Improving a Nanobody Against an Rrf2 Family Transcriptional Regulator: A Worked Example

The target was a bacterial Rrf2 family transcriptional regulator, and the binder was a nanobody; residues are numbered sequentially along each chain.

Target sequence: MKVLNKETDYAVRALISLGMKPDGWVSAKVISGEQAIPYQFLRRILQELIRSGLVESKEGAGGGVRLGKNPAEIGVAEVIEIFQGKVQISECMFRKQLCSNRANCVLRHEIMRIERMVSSEFAKVTIGKLIDDLKAVEAMKG

Starting nanobody sequence: QVQLVESGGGLVQVGGSLRLSCVVSGSIDDIYIMGWYRQAPGKRREMVADIYSSGDAIYAGSVKGRFTISRDNAKKTSYLQMNNVKPEDTGVYYCRLVAKKGYWGQGTQVTVSS

In silico complex, binder last:
Amino acid sequence: MKVLNKETDYAVRALISLGMKPDGWVSAKVISGEQAIPYQFLRRILQELIRSGLVESKEGAGGGVRLGKNPAEIGVAEVIEIFQGKVQISECMFRKQLCSNRANCVLRHEIMRIERMVSSEFAKVTIGKLIDDLKAVEAMKG
Amino acid sequence: QVQLVESGGGLVQVGGSLRLSCVVSGSIDDIYIMGWYRQAPGKRREMVADIYSSGDAIYAGSVKGRFTISRDNAKKTSYLQMNNVKPEDTGVYYCRLVAKKGYWGQGTQVTVSS
């Protein structure tokens, strides 16, 4: 079971990379290299982040991308929502099928409750917090 | 098609109040975030406030204590109550929402006059 799909994982990594560089425009090539994200895939991810307002872009020489929102205000739950919609714990048919019997209804209700709890926890995990944690780890090294 | 229609913008005197509304229409379910951003002439677009489906809200530091965001999930509507407005609050205010994708309104002008 994987809660985060590949797009969400790469999007979070791209946002961290941008947040570590708060002053200036960053090329997609730099992000691709630093985060080991395939360049063409990163380009598509950045387009959606720009459309959603989490990233800004600037064309031309000296251009690139940068954060469009304070990293302390970007929860991982928002990134999950953008790239995969609601958090899904089960790939089984409980989510989109009408309950055909009473046992499926009660289980579906509990799965949905748990999914809401997971989403709430991801809302508390911000890009800013992840950056701060990364900086703390690096400071311990020396 | 999803449409975001802002209303309530206009001219307001320094220290006054204004209420913005954003009504979402179209085939969209489970709106996770409804929010407001603004852009002043010559400046970056900035987040003003976001409100989650839970009712929890986040504010930019520059508006905290003066602005209040709220939402009516049944009506798919968000509200931005702007109190004690300042000249620096002048700009185009954009409604934003997040559900499987991010969506933006066309913006409404707010002008704070002395």

Every structure and every outcome described here was computed by a model, and none has been tested at the bench.

The first candidate carried Tyr32Lys, a swap in the first binding loop, CDR1. The variant's engagement with the target likely faded, and by a large margin. In the starting design, the template at this point, Tyr32 packed against the target's Ala77, Glu78 and Glu81. The model could not place Lys32 reliably, so its contacts cannot be read. Lysine could in principle attract the two glutamates, so the inference is that the lost aromatic surface mattered more than the added charge. The template stayed as it was.

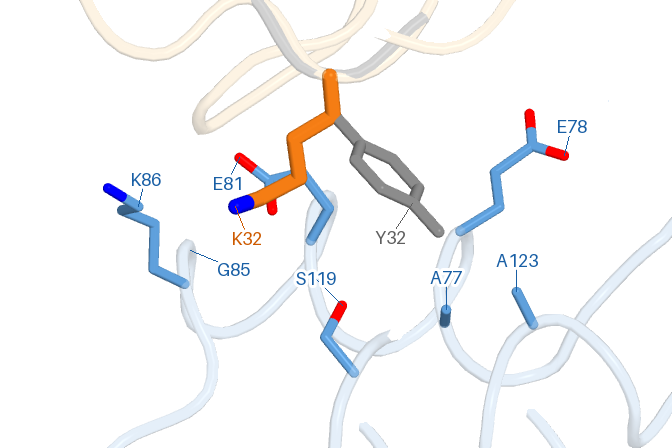
Tyr32Lys laid onto the earlier design's pose, with the old side chain in gray, the new one in orange and target residues, including Ala77, Glu78 and Glu81, in blue. Throughout, dashed lines are the polar contacts of just the one model drawn; only those that persist from model to model count as bonds in the text.

The next candidate paired Asp30Met in CDR1 with Gly102Glu in CDR3. The predicted outcome for Asp30Met/Gly102Glu was a large loss of affinity. In the template, Asp30 packed on the target's Lys86 and formed a salt bridge with it, while Gly102 made only slight contact with Glu48, Arg51 and Ser52. Neither new residue received a dependable placement. Methionine cannot carry the charge that paired with Lys86, which may have contributed, but the two swaps came together and neither can be singled out. Both were dropped.

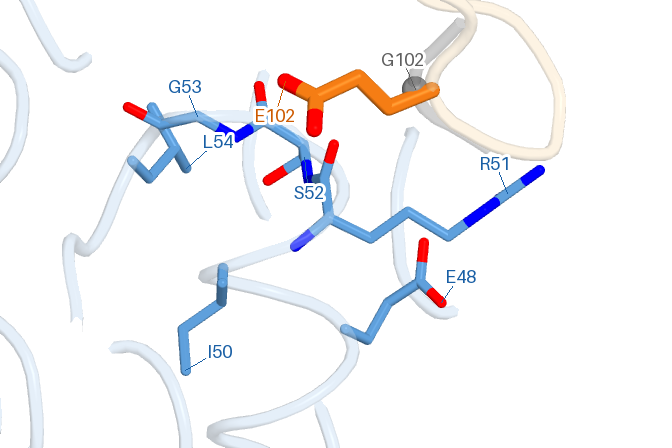
Gly102Glu laid onto the earlier design's pose, near target residues Glu48, Arg51 and Ser52.

Ile58Arg in CDR2 and Ala99Tyr in CDR3 were then tried together. Ile58Arg/Ala99Tyr was worth a look, because it was predicted to improve binding to the target. Ile58 had only grazed the target's Glu73; the side chain of Arg58 formed a hydrogen bond to the backbone of Ala123. Tyr99 touched Glu81 as lightly as Ala99 had, although the backbone of neighboring Lys100 gained a hydrogen bond to Glu81. A plausible reason for the gain is that arginine's long, polar side chain found a partner that isoleucine could not, but the share owed to Tyr99 is unknown. Both swaps entered the template.

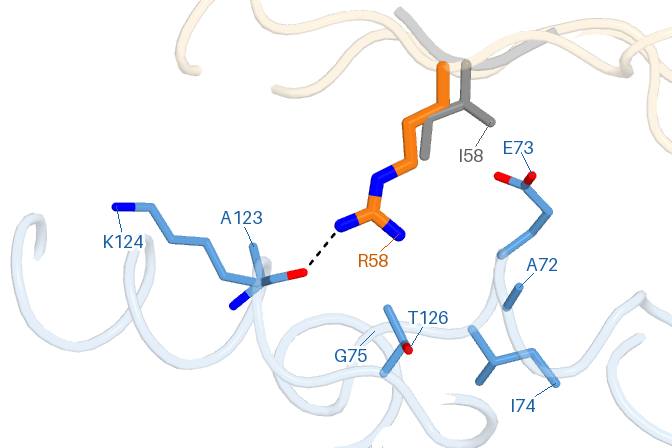
Ile58Arg beside target residues Glu73, Ala123 and Lys124.

Val98Leu, in CDR3, was tested next on that updated template. The affinity prediction was a decline from the running best. Val98 packed on the target's Glu78 and Glu81, and Leu98 kept both contacts while adding Ile82. The contact list therefore does not explain the decline. One cautious inference is that the slightly larger side chain fitted less comfortably, even though it touched more. Valine was retained.

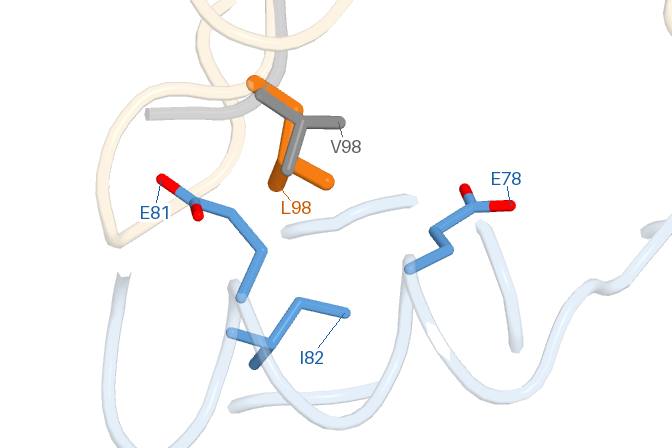
Val98Leu against target residues Glu78, Glu81 and Ile82.

Attention returned to CDR1 with Tyr32Phe, which removes a single hydroxyl group. This variant's engagement with the target likely intensified. Tyr32 packed on the target's Ala77 and Glu81 in the current template, and Phe32 packed on the same two residues. Elsewhere, the binder's Tyr52 gained packing on Ala123. The hydroxyl had no hydrogen bond to the target in the model, so a reasonable inference is that the ring did the useful work and the polar group was dispensable. Phe32 joined the template.

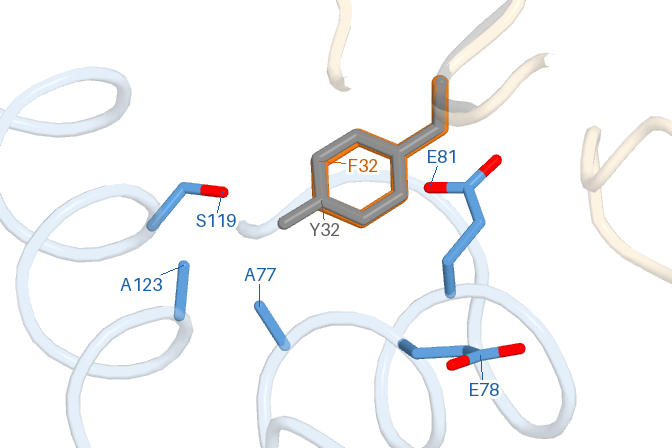
Tyr32Phe over target residues Ala77, Glu78 and Glu81.

The following candidate changed two neighbors in CDR1, Phe32Ser and Ile33Val. For Phe32Ser/Ile33Val, the predicted outcome was a large loss of affinity. Phe32 had packed on the target's Ala77 and Glu81, and Ile33 on Glu78. The model gave no trustworthy position for either replacement. Both new side chains are smaller, and serine is also polar, so reduced nonpolar surface is a likely reason. The pair does not reveal how much each swap cost. The template kept Phe32 and Ile33.

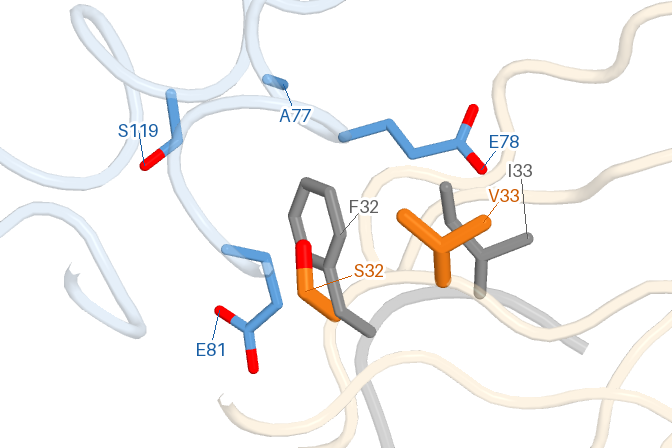
Phe32Ser/Ile33Val near target residues Ala77, Glu78 and Glu81.

Arg96Tyr and Lys100Arg, both in CDR3, formed the next candidate. Arg96Tyr/Lys100Arg was worth a look, because it was predicted to impair binding to the target. In the template, the side chain of Arg96 formed a salt bridge with the target's Glu78 and a hydrogen bond to the backbone of Ser52, despite lying near the like-charged Lys69. In the variant the nanobody adopted a different pose: Tyr96 packed on Met140, while Arg100 packed on Lys129 and Asp132, formed a salt bridge with Asp132, and made a backbone hydrogen bond to Asp133. Tyrosine cannot replace arginine's charge, which may have helped to unseat the original arrangement, though the swaps were not separated. Neither was kept.

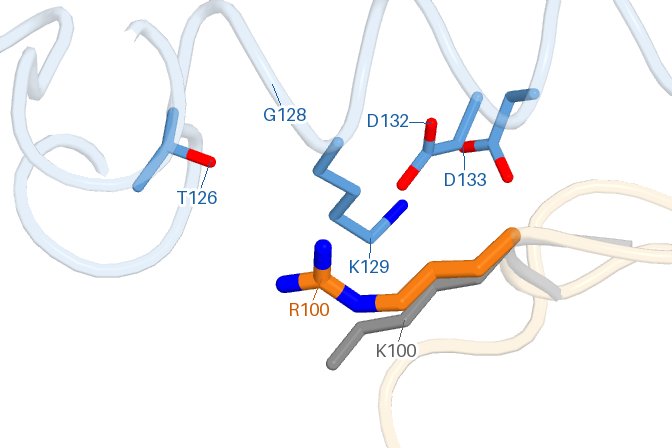
Lys100Arg in the new pose, with the old binder laid onto it and target residues Lys129, Asp132 and Asp133 shown.

Ile33Thr tested the second of the CDR1 neighbors alone. Its affinity prediction was a decline from the running best. Ile33 packed on the target's Glu78. Thr33 instead formed hydrogen bonds to Glu81 through both its backbone and its side chain. Around it, Phe32 left Ala77 for Gly85 and Lys86, the side chain of Tyr52 gained a hydrogen bond to the backbone of Gly75, and the backbone of Lys100 lost its hydrogen bond to Glu81. The likely lesson is that new polar contacts did not repay the loss of isoleucine's nonpolar packing. Ile33 remained in the template.

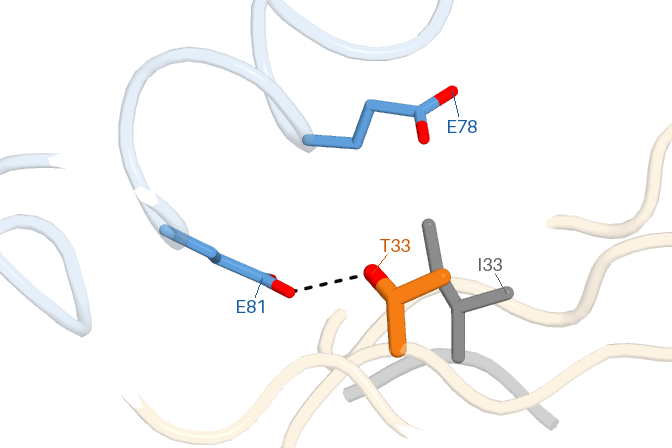
Ile33Thr with target residues Glu78 and Glu81.

Val98 was revisited with Val98Gln, which puts a longer, polar side chain in CDR3. The variant's engagement with the target likely faded sharply. Val98 packed on the target's Glu78 and Glu81; the model could not settle on a position for Gln98. Glutamine's polar end probably suited this packing site poorly, an inference consistent with the milder predicted cost of the nonpolar Val98Leu. Valine again stayed.

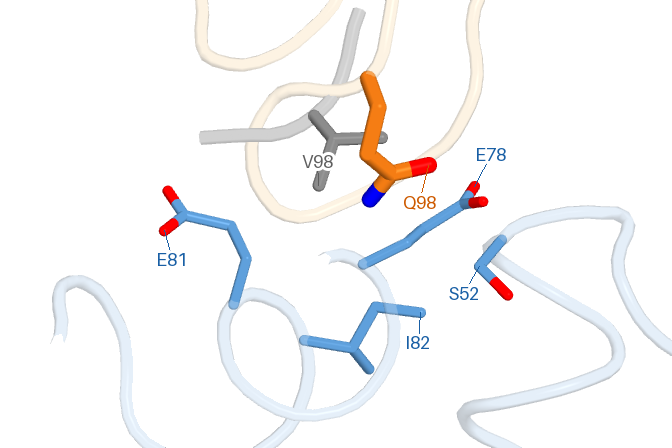
Val98Gln near target residues Glu78, Glu81 and Ile82.

Phe32Ile then replaced the CDR1 ring with a branched, nonpolar side chain. The predicted outcome was a large loss of affinity. Phe32 packed on the target's Ala77 and Glu81, whereas Ile32 kept only Glu81. Arg44, in the binder's framework, gained packing on Glu56, but this did not offset the change in the prediction. Since isoleucine is nonpolar too, the inference is that position 32 needs an aromatic ring's breadth as well as its greasiness. Phe32 was retained.

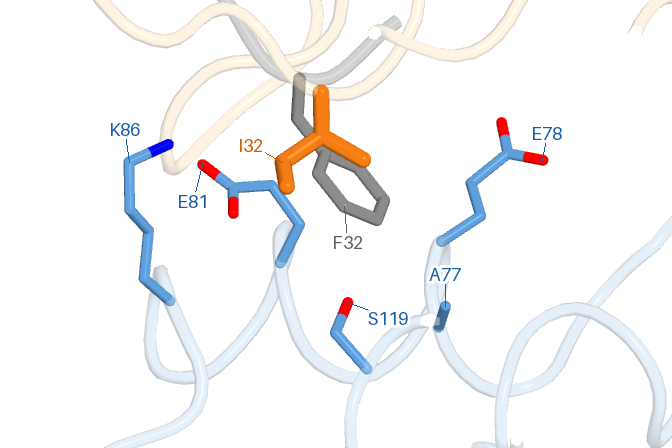
Phe32Ile against target residues Ala77, Glu78 and Glu81.

Lys101Gly removed a whole side chain from CDR3. It was worth a look, because it was predicted to improve binding to the target. Lys101 had made only slight contact with the target's Glu48 and Ile82, and in the starting design it had also sat near the like-charged Arg51. Gly101 formed a hydrogen bond between its own backbone and that of Ile82. Losing the long side chain may have let the loop come closer, though this is an inference. Gly101 was carried forward.

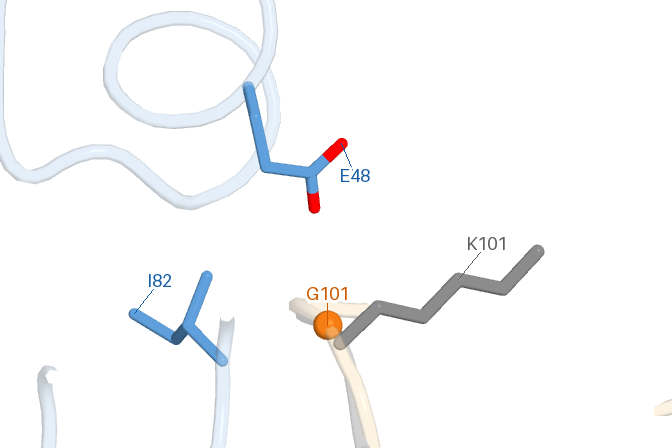
Lys101Gly beside target residues Glu48 and Ile82.

Gly101Ile put a side chain back at the same position. The affinity prediction was a steep decline from the running best. The backbone hydrogen bond between Gly101 and the target's Ile82 disappeared, and Ile101 packed on Arg51 instead. The framework residue Trp104 also gained packing on Gly53. These added contacts did not rescue the prediction. A stiff, branched side chain was probably harder to accommodate here than glycine, or than the more flexible lysine before it. The template kept Gly101.

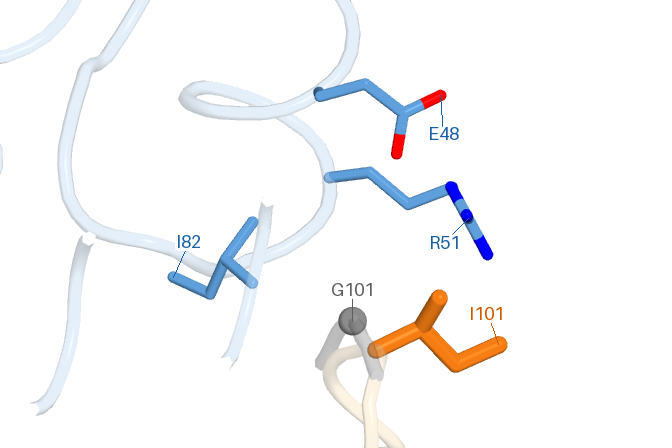
Gly101Ile near target residues Glu48, Arg51 and Ile82.

Asp30Asn in CDR1 and Tyr59Ile in CDR2 were tried as a pair. The variant's engagement with the target likely remained steady. Asp30 had packed on the target's Lys86 and formed a salt bridge with it; the uncharged Asn30 held no lasting contact. Tyr59 had only brushed Glu73, and Ile59 held nothing consistently. Losing a salt bridge might be expected to hurt, so the contacts do not explain the result, and one swap may have masked the other. Neither was adopted.

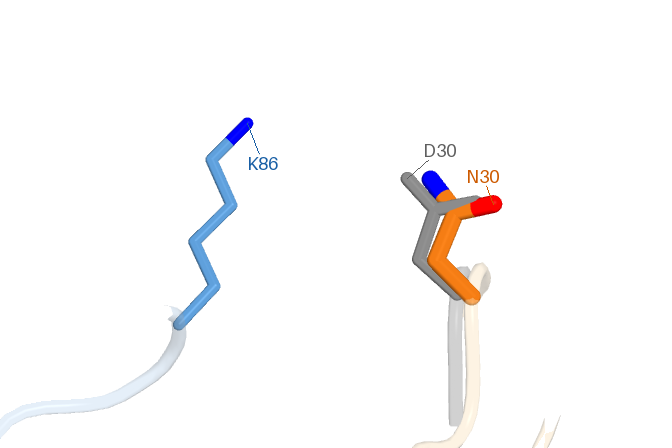
Asp30Asn with target residue Lys86.

Asp30Gly changed that CDR1 position alone. The predicted outcome was a loss of affinity. Gly30 kept only slight contact with the target's Lys86, without the packing or salt bridge of Asp30, while Phe32 gained packing on Glu78. The missing side chain, and with it the missing charge, is a plausible reason for the loss. The preceding pair, however, cautions against treating the salt bridge as indispensable. Asp30 stayed.

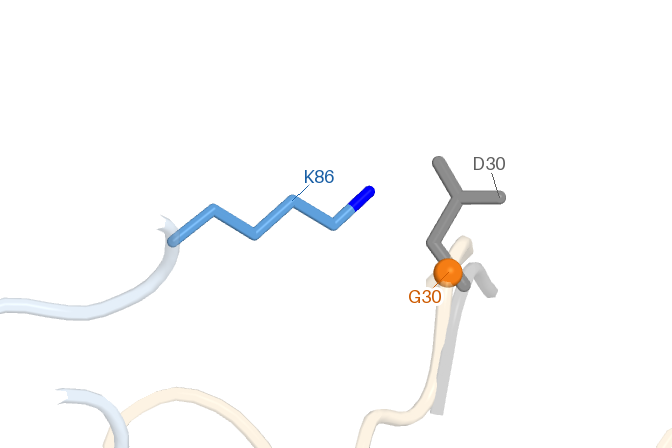
Asp30Gly with target residue Lys86.

Asp50Tyr in CDR2 and Arg96Asn in CDR3 were changed together. Asp50Tyr/Arg96Asn was worth a look, because it was predicted to impair binding to the target severely. In the template, Asp50 formed a salt bridge with the target's Lys69, and Arg96 formed one with Glu78, along with a side-chain hydrogen bond to the backbone of Ser52. The model placed neither replacement dependably. Both swaps remove a charge that had an opposite partner, which likely contributed, but their separate costs are unknown. The template kept both charged residues.

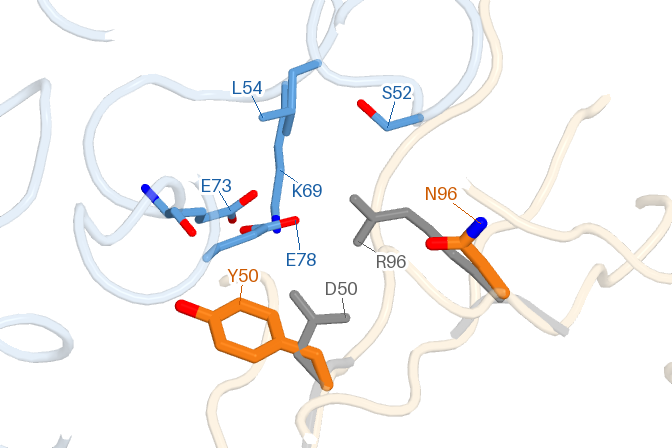
Arg96Asn/Asp50Tyr laid onto the earlier design's pose, near target residues Ser52, Lys69 and Glu78.

Asp56Tyr and Ala57Thr altered adjacent CDR2 positions. The affinity prediction was an improvement over the running best. Neither original residue had a lasting contact with the target. Tyr56 packed on Ala123 and Lys124, while Thr57 still had none. Arg58 also gained packing on Glu73, although Gly101 lost its backbone hydrogen bond to Ile82. The broad aromatic surface of Tyr56 is a likely source of the gain, but Thr57 was not tested separately. Both swaps entered the template.

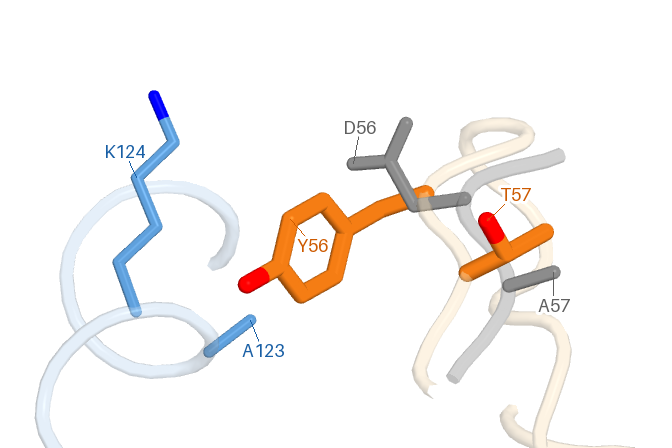
Asp56Tyr/Ala57Thr beside target residues Ala123 and Lys124.

This last template was the best design overall, with a large predicted improvement over the start. It combined Tyr32Phe, Asp56Tyr, Ala57Thr, Ile58Arg, Ala99Tyr and Lys101Gly.

Final nanobody sequence: QVQLVESGGGLVQVGGSLRLSCVVSGSIDDIFIMGWYRQAPGKRREMVADIYSSGYTRYAGSVKGRFTISRDNAKKTSYLQMNNVKPEDTGVYYCRLVYKGGYWGQGTQVTVSS

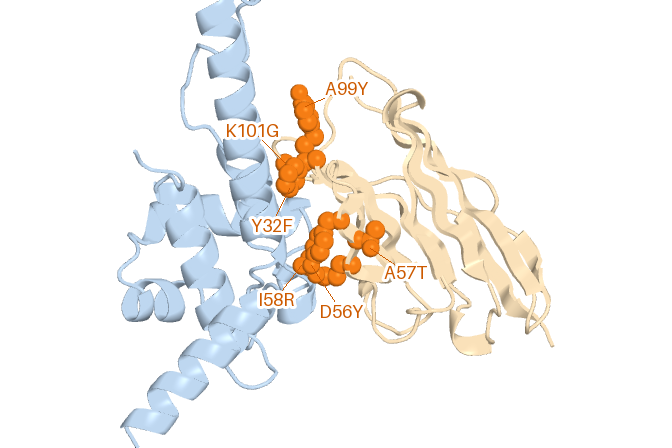
The whole final complex, with the target in pale blue, the binder in pale orange and the side chains that differ from the start as orange spheres.

For this target, the predictions favor a nonpolar center framed by well-matched charges. At the center, binder position 32 should offer an aromatic ring to the target's Ala77 and Glu81: phenylalanine was favored over tyrosine, while lysine and isoleucine were each predicted to be much worse. Position 33 favors isoleucine over threonine, and position 98 favors valine over leucine and, more strongly, over glutamine. Extra contacts or hydrogen bonds at these sites did not guarantee a better prediction.

Around that center, Arg96 and Asp50 face Glu78 and Lys69, and are best left alone, although they were changed only alongside other residues. Asp30 opposite Lys86 is preferable to glycine, but the steady result for Asp30Asn/Tyr59Ile leaves the value of its charge uncertain. In CDR2, a tyrosine at 56 and an arginine at 58 appear to suit the area around Ala123, with the caveat that each arrived with a partner swap. Position 101 favors glycine and disfavors isoleucine; its hydrogen bond to Ile82 cannot be the whole reason, since the best design lacks it. The designs to avoid are those that put polar or charged side chains into the central packing site, or bulky, branched ones at position 101.